# Design review of a minibinder against an SgcJ/EcaC family oxidoreductase

This site on an SgcJ/EcaC family oxidoreductase from Bacillales mixes hydrophobic side chains and proline-rich loops with charged and polar groups. A binder has to cover the nonpolar surface without burying polar groups that lack a partner. All structures and binding effects described here are computed predictions, not measurements.

Target sequence: MNNQTIENVIKSLMNAWDAKNPKAFAEVFTKDAIFTNVLGDVAEGKEAIEQMHIFPFSGPLKDAHQTYVVTHIKWLSSDSAIADLRWEGFNQKIPGTDQVLPPRKGLINLAITFEDGKWKIAAGYNTDYTATYQRKGEKEEEVLTNYRPE

Starting binder sequence: MKKINLSFETESDFREFAFWMLYAIQNSESDEDKELAYDILVKANADNADRLAYIADSFRELAEQAKDEAMRELLESRAKELEEKVEELRKQ

Structure prediction before any mutation:
Amino acid sequence: MNNQTIENVIKSLMNAWDAKNPKAFAEVFTKDAIFTNVLGDVAEGKEAIEQMHIFPFSGPLKDAHQTYVVTHIKWLSSDSAIADLRWEGFNQKIPGTDQVLPPRKGLINLAITFEDGKWKIAAGYNTDYTATYQRKGEKEEEVLTNYRPE
Amino acid sequence: MKKINLSFETESDFREFAFWMLYAIQNSESDEDKELAYDILVKANADNADRLAYIADSFRELAEQAKDEAMRELLESRAKELEEKVEELRKQ
């Protein structure tokens, strides 16, 4: 069990994000992977994951960049692990304008597995904690006590 | 000035667009950018009662959770404005 293997999968994901390439992004996932975005929308399968990223990569995120820190890697078996990372996003823009939005912060939980000779993401769940107040029925205090950015 | 792309292929793309505009309205550093985001959001969907209703409902939900009274009043005012537009469109 080598954490560098997991970190390499995360790097591949982030490189595809930086390229704003929906197909390359989806290729880091397994065929039947599940991805939940910051809106709570669920993409089921590699093709749906690709489709989900077309608009954001060509719109508000087109010129954006982000940084990330891997905070945890927990091995479940010799061929599966859970990884947590925190991200900060910069230079997101109001769609159709040059106006830059404030930085965003969040976390992603990833389930990473060995499939068909490669390490790939089987599930991903993205949370934008700066937008958690927008979720119906959730209280700011409950969300913040589950995640402390400092 | 950059050309504004306001077309959406799917309702999921519309919801993503709305998310970014709601984020801008709440979090932009200037009131001018907040107003710009609101204006674009309304203009992009001016003839679509269902989308304007979704946006208004989103403002109502955010207002219920807002701790800042000024933000709550802004969101409620925006929702009311859109609900009036929805009512007018649905009478046609």
């Amino acid at each position: 069990m080598n954490n560098q293997t997991i970190e390499n999968v995360i790097k591949s994901l982030m490189n595809a994000w930086d390229a704003k390439n929906p197909k390359a992004f989806a290729e880091v996932f397994t065929k039947d992977a599940i991805f939940t975005n910051v809106l709570g929308d669920v993409a089921e399968g590699k093709e749906a994951i690709e489709q989900m990223h077309i608009f954001p990569f060509s719109g508000p995120l087109k010129d954006a960049h982000q940084t990330y820190v891997v905070t945890h890697i927990k091995w479940l078996s010799s061929d599966s692990a859970i990884a947590d990372l925190r991200w900060e996003g910069f230079n997101q823009k109001i769609p159709g304008t040059d106006q830059v939005l404030p930085p965003r912060k969040g976390l992603i939980n990833l389930a990473i597995t060995f499939e068909d000779g490669k390490w790939k993401i089987a599930a991903g769940y993205n949370t934008d904690y700066t937008a958690t107040y927008q979720r119906k029925g959730e209280k700011e205090e409950e969300v913040l006590t589950n995640y402390r950015p400092e | 000035m950059k050309k504004i792309n306001l077309s959406f292929e799917t309702e999921s793309d519309f919801r993503e667009f709305a998310f970014w505009m709601l984020y801008a309205i709440q979090n932009s550093e200037s009131d001018e950018d907040k107003e710009l985001a609101y204006d674009i959001l309304v203009k992009a969907n001016a003839d679509n009662a269902d989308r304007l209703a979704y946006i208004a409902d989103s403002f109502r939900e955010l207002a219920e959770q807002a701790k800042d009274e000024a933000m709550r009043e802004l969101l409620e005012s925006r929702a009311k404005e859109l609900e009036e537009k929805v009512e007018e469109l649905r009478k046609q």

Every change is made in the binder and compared with the working design, the best one so far.

1. The changes are p.Phe19Tyr and p.Leu22Asp, both in helix 1. Phe19 rests against target Val38, Leu39 and Ala131, while Leu22 makes no lasting contact. Predicted binding is improved, and both changes are kept. Tyr19 retains target Val38 and Leu39 and hydrogen-bonds to Arg104 and Asp128. Its hydroxyl probably suits this charged edge of a hydrophobic patch, though neither change is tested alone.

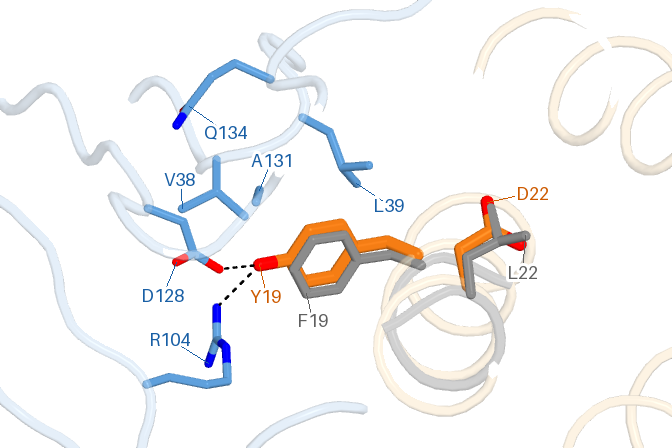
The p.Phe19Tyr and p.Leu22Asp changes, with old side chains gray, new ones orange, and target residues including Val38, Leu39, Arg104 and Asp128 blue. Only one of the repeated predictions is pictured each time, with dashes for its possible hydrogen bonds; the description keeps to bonds found in a majority of the models.

2. This trial pairs p.Glu16Trp with p.Glu61Met. Glu16, in helix 1, touches target Phe55 and Pro56; Glu61, in helix 3, is off the interface. Predicted binding is essentially unchanged, and the working design stays. Trp16 reaches target Leu39, Pro60 and Leu61 but leaves Phe55, so the new and lost contacts may offset each other.

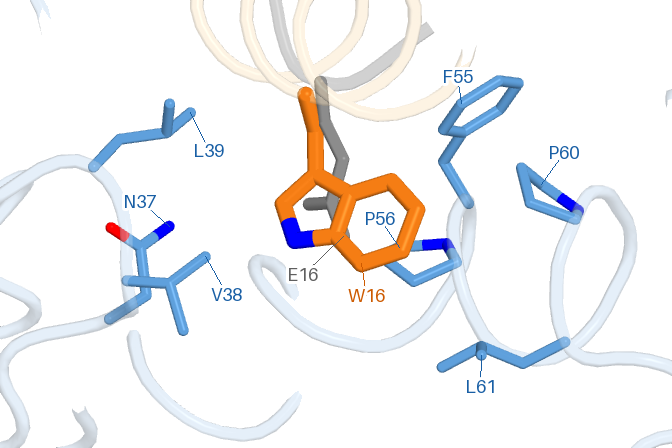
The p.Glu16Trp change beside target Leu39, Phe55, Pro56, Pro60 and Leu61.

3. Helix 1 receives p.Glu16Gln, p.Trp20Phe and p.Met21Ala. On the target, Glu16 meets Phe55 and Pro56; Trp20 meets Pro60, Leu61, Gln92, Pro95, Leu101 and Arg104; and Met21 meets Ile94 and Pro95. The variant comes out ahead in the prediction and becomes the working design. Gln16 adds target Leu39 and a hydrogen bond to the Met52 backbone, Phe20 keeps most of the tryptophan's partners, and Ala21 only grazes target Pro95. Smaller side chains may let the helix settle better, but the credit cannot be divided.

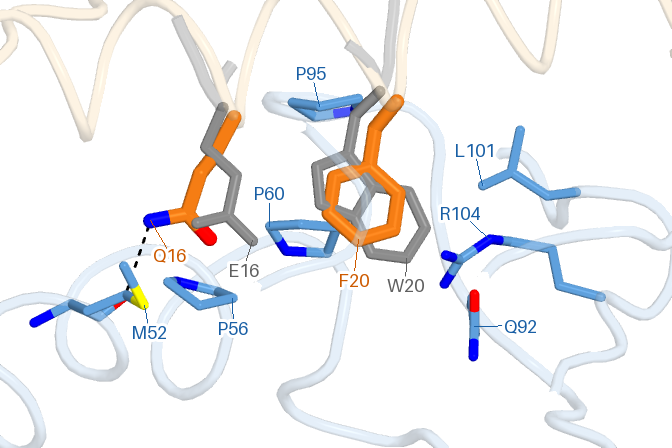
The p.Trp20Phe and p.Glu16Gln changes among target Met52, Pro56, Pro60, Leu101 and Arg104.

4. Next come p.Gln16Trp and p.Glu64Arg. Gln16 touches target Leu39, Phe55 and Pro56 and bonds to the Met52 backbone; Glu64, in helix 3, has no regular partner. The result is a predicted loss, and neither change is kept. Trp16 preserves those contacts and adds target Asn37 and Val38, Arg64 stays off the interface, and binder Asp33 stops packing against target Gln99. The contacts do not clearly explain the loss.

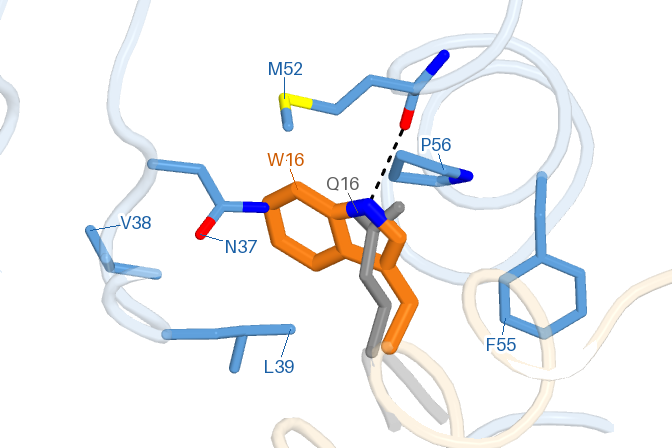
The p.Gln16Trp change near target Asn37, Val38, Leu39, Met52 and Phe55.

5. The changes are p.Ser12Tyr and p.Gln16Pro. Ser12, in helix 1, brushes target Asp41, and Gln16 lies against target Leu39, Met52, Phe55 and Pro56. Predicted binding is greatly reduced, and the pair is dropped. The variant cannot be placed reliably on the target. Proline may disrupt helix 1, although the bulky tyrosine could also contribute.

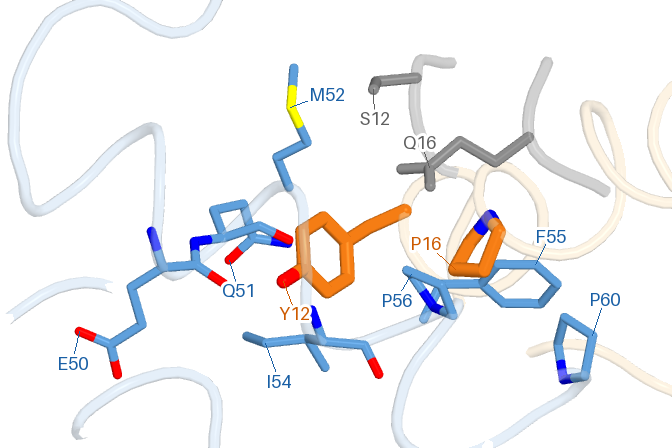
The p.Gln16Pro and p.Ser12Tyr changes, laid onto the earlier design's pose, near target Met52, Phe55 and Pro56.

6. Here p.Ser12Thr accompanies p.Tyr19Ile. Ser12 skims target Asp41, while Tyr19 covers target Val38 and Leu39 and bonds to Arg104 and Asp128. The variant is far inferior by the score and is set aside. No dependable binding arrangement emerges. Isoleucine has neither the ring nor the hydroxyl of tyrosine, and two new β-branched residues may also weaken the helix.

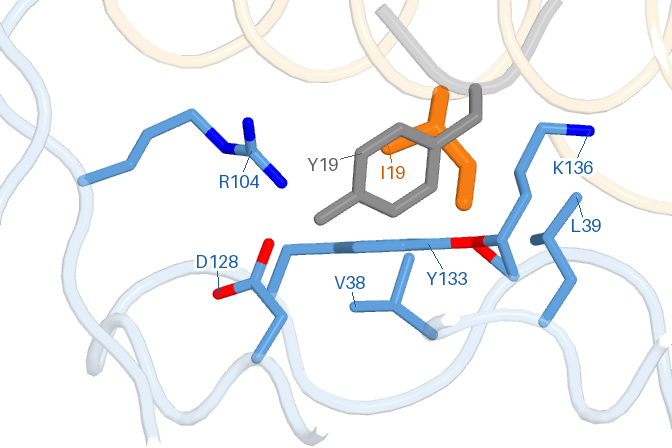
The p.Tyr19Ile change with target Val38, Leu39, Arg104 and Asp128.

7. This trial combines p.Ser28Leu in a loop with p.Leu36Tyr and p.Ala37Phe in helix 2. Leu36 contacts target Thr97 and Gln99, while Ser28 and Ala37 lightly meet target Pro102 and Ile94, respectively. The set is predicted to impair binding severely and is discarded. The binder's position becomes uncertain, so crowding of the target loop by three larger side chains is only a possible explanation.

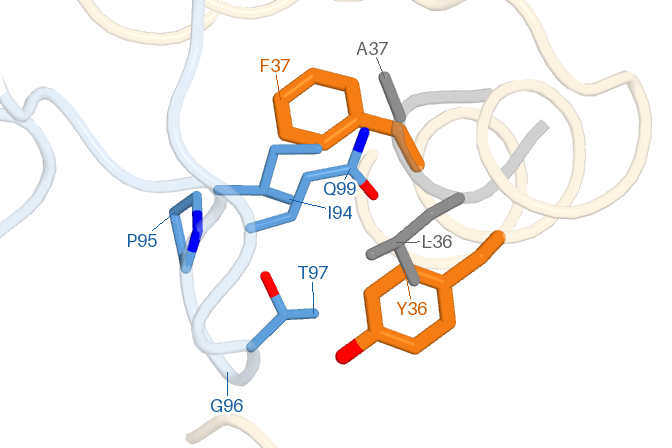
The p.Leu36Tyr and p.Ala37Phe changes beside target Ile94, Pro95, Thr97 and Gln99.

8. The changes are p.Asp22Leu, a reversion away from the interface, and p.Leu36Glu, where leucine leans on target Thr97 and Gln99. There is a predicted gain, and both enter the working design. Glu36 keeps target Thr97 and hydrogen-bonds to Gln99, which also gains bonds from binder Ser28 and the Asp33 backbone while losing one from the Asp33 side chain. Binder Leu6 gains target Pro95 as Phe20 loses it. Polar partners plausibly suit the glutamine's amide, though Leu22 may also help by stabilizing helix 1.

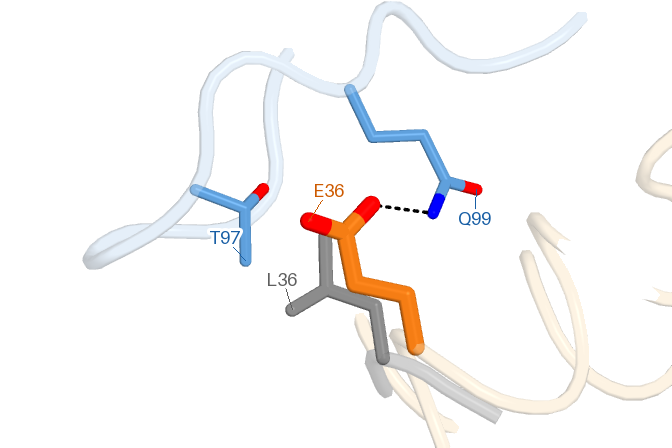
The p.Leu36Glu change with target Thr97 and Gln99.

9. Helix 2 receives p.Asp33Ser and p.Ile40Leu. Asp33 touches target Gln99 and bonds to it through the binder backbone; Ile40 sits against target Gly96 and Thr97. The variant comes out far behind in the prediction and is not kept. Ser33 still bonds to target Gln99, but Leu40 makes only glancing contact with that loop, and binder Leu6 loses target Pro95. Looser packing along the loop may be responsible.

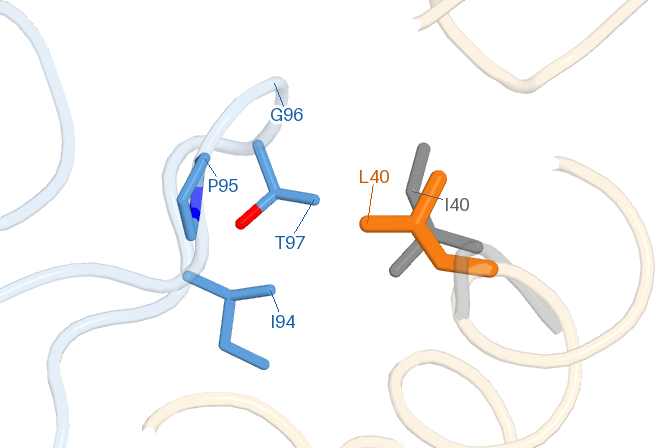
The p.Ile40Leu change beside target Ile94, Pro95, Gly96 and Thr97.

10. This trial makes p.Gln16Trp, p.Tyr19Asp and p.Ala21Trp. On the target, Gln16 occupies the patch around Phe55, Tyr19 links Val38 and Leu39 with Arg104 and Asp128, and Ala21 just reaches Ile94. A large predicted loss follows, leaving the working design in place. The model finds no trustworthy placement. Asp19 removes the ring and would put negative charge near target Asp128, a plausible cause, though the tryptophans may add crowding.

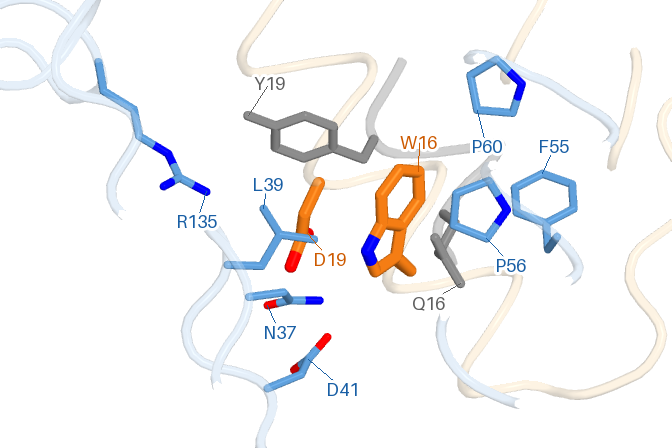
The p.Gln16Trp and p.Tyr19Asp changes near target Asn37, Leu39, Asp41, Phe55 and Pro56.

11. The changes are p.Gln16Val, p.Tyr19Ile and p.Asp33Tyr. The old residues hydrogen-bond, in order, to target Met52, to Arg104 and Asp128, and to Gln99. Predicted binding is sharply reduced, and all three are dropped. Val16 keeps only target Phe55, and Ile19 touches target Leu39 and Tyr133 without hydrogen bonds. Tyr33 spreads over the target loop and bonds to Thr97 and the Gln99 backbone, but binder Ala24, Ser28 and Ile40 lose contacts there. As in trial 6, removing Tyr19 is a likely contributor.

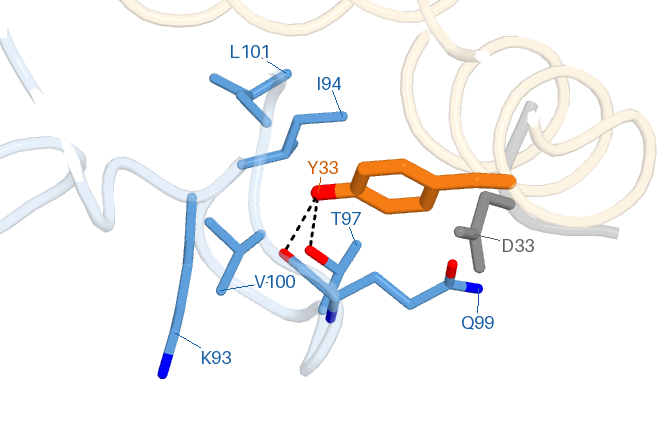
The p.Asp33Tyr change among target Ile94, Thr97, Gln99 and Leu101.

12. Two arginines enter through p.Leu6Arg and p.Asn27Arg. Leu6, in a loop, rests on target Pro95, and Asn27, in helix 1, grazes target Pro102. The variant is inferior by the score and is not adopted. Arg27 reaches target Thr130 and Gln134, bonding to the Thr130 backbone, but Arg6 leaves the interface and binder Gln16 loses target Leu39. Losing hydrophobic contact with the proline may outweigh the additions.

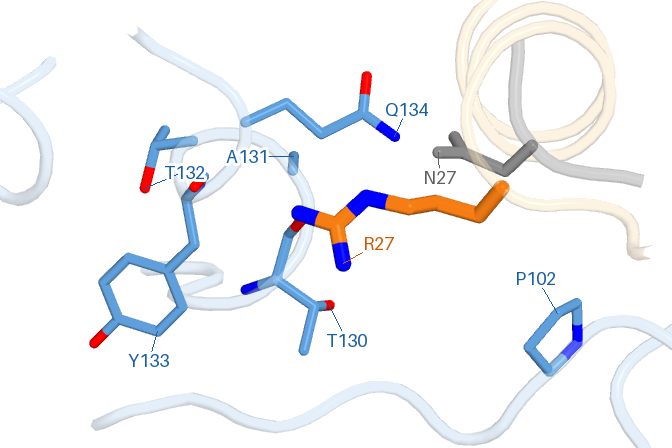
The p.Asn27Arg change near target Pro102, Thr130 and Gln134.

13. Here p.Phe17Leu joins p.Lys67Arg. Phe17, in helix 1, spans target Phe55 and Pro95, while Lys67, in a loop, brushes target Lys136. The pair is predicted to impair binding strongly and is discarded. Leu17 keeps both partners, Arg67 has no lasting one, and target Ile94 trades binder Ala24 for Ile40. An aromatic ring may fill the space better than leucine, but the contacts do not explain so large an effect.

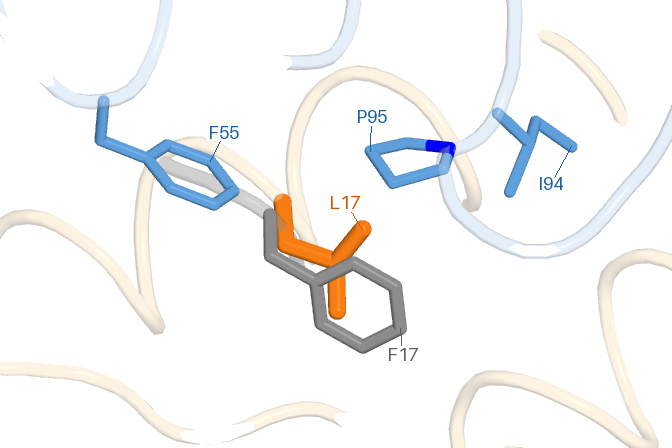
The p.Phe17Leu change with target Phe55, Ile94 and Pro95.

14. The changes are p.Leu6Gln and p.Tyr23Trp. Leu6 touches target Pro95; Tyr23, in helix 1, lies along target Leu101, Pro102 and Arg104 and bonds to the Pro103 backbone. Predicted binding is reduced, so the working design stands. Trp23 keeps the packing and adds target Thr130, but bonds to Asp128 instead of Pro103. Gln6 disengages, and binder Gln16 again loses target Leu39. The parallel with trial 12 suggests that Leu6 matters, without isolating it.

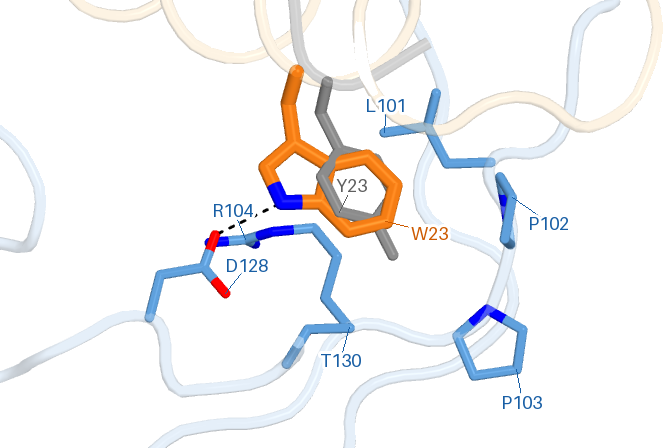
The p.Tyr23Trp change among target Leu101, Pro102, Pro103, Arg104 and Asp128.

15. This trial pairs p.Asp13Asn with p.Gln16Glu in helix 1. Both old residues touch target Phe55, and Gln16 also meets target Leu39, Pro56 and the Met52 backbone. The variant comes out about level in the prediction and is not carried forward. Packing persists, but Glu16 lacks the amide donor and loses the hydrogen bond. That bond may be worth little, unless Asn13 compensates.

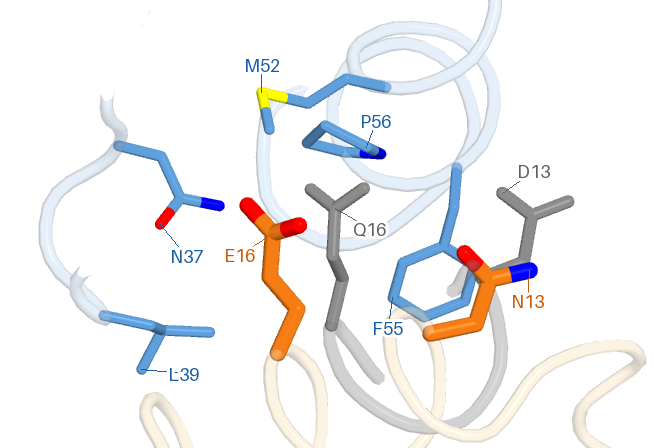
The p.Gln16Glu and p.Asp13Asn changes beside target Leu39, Met52, Phe55 and Pro56.

16. The changes are p.Phe20Tyr and p.Ala24Val in helix 1. Phe20 nestles among target Pro60, Leu61, Gln92, Leu101 and Arg104, and Ala24 meets target Ile94. The predicted loss is large, and neither is kept. Tyr20 loses target Gln92 and Arg104, while Val24 adds target Gln99 and Leu101 and binder Ser28 loses its hydrogen bond. Since tryptophan is accommodated at position 20 in earlier designs, a poorly placed hydroxyl or crowding by valine seems likelier than ring size alone.

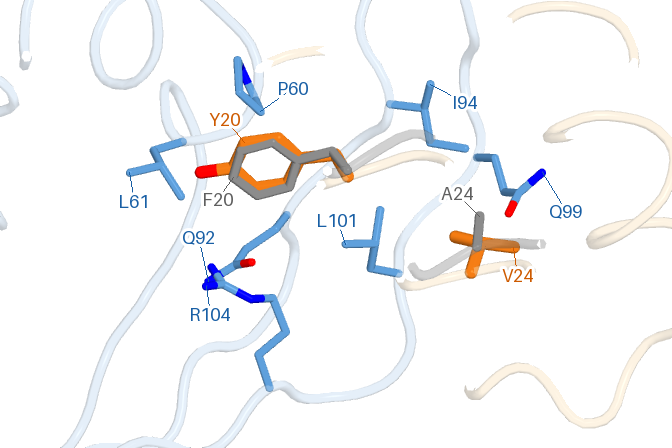
The p.Phe20Tyr and p.Ala24Val changes among target Pro60, Leu61, Gln92, Ile94, Leu101 and Arg104.

The best design is that of trial 8, carrying p.Glu16Gln, p.Phe19Tyr, p.Trp20Phe, p.Met21Ala and p.Leu36Glu. Its predicted binding is greatly improved over the start, and its interface is modelled with confidence.

Final binder sequence: MKKINLSFETESDFRQFAYFALYAIQNSESDEDKEEAYDILVKANADNADRLAYIADSFRELAEQAKDEAMRELLESRAKELEEKVEELRKQ

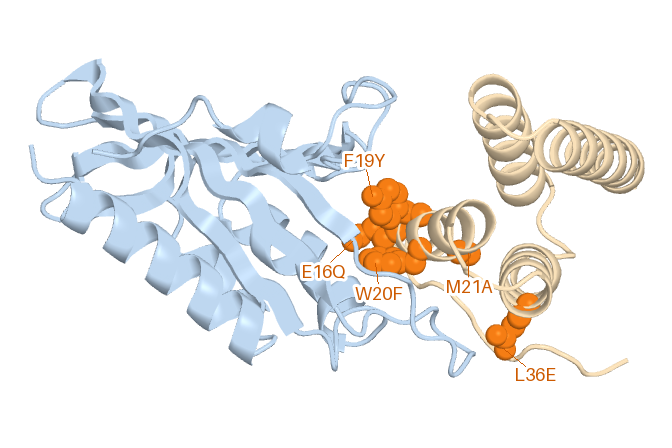
The final complex, with the target pale blue, the binder pale orange, and side chains that differ from the start as orange spheres.

The predictions favor an aromatic face on binder helix 1, although each positional preference is inferred from combined changes. Tyr19 supplies a ring for target Val38 and Leu39 and a hydroxyl for Arg104 and Asp128. Phe17 bridges target Phe55 and Pro95, Phe20 fits among target Pro60, Leu61 and Leu101, and Tyr23 bonds to the target Pro103 backbone. Around this face, glutamine or glutamate serves at position 16, alanine suffices at 21 and 24, and Arg15, never varied, forms a salt bridge with target Asp41.

Along the target loop from Ile94 to Gln99, the predictions favor hydrophobic contact from binder Leu6 and Ile40 and hydrogen bonds from binder Ser28, Glu36 and the Asp33 backbone. They disfavor variants that replace Tyr19, put proline in helix 1, make position 6 polar or add bulk against this loop. Tryptophan at 16 brings no predicted gain, and even conservative changes, such as leucine at 17 or 40 and tyrosine at 20, accompany large predicted losses.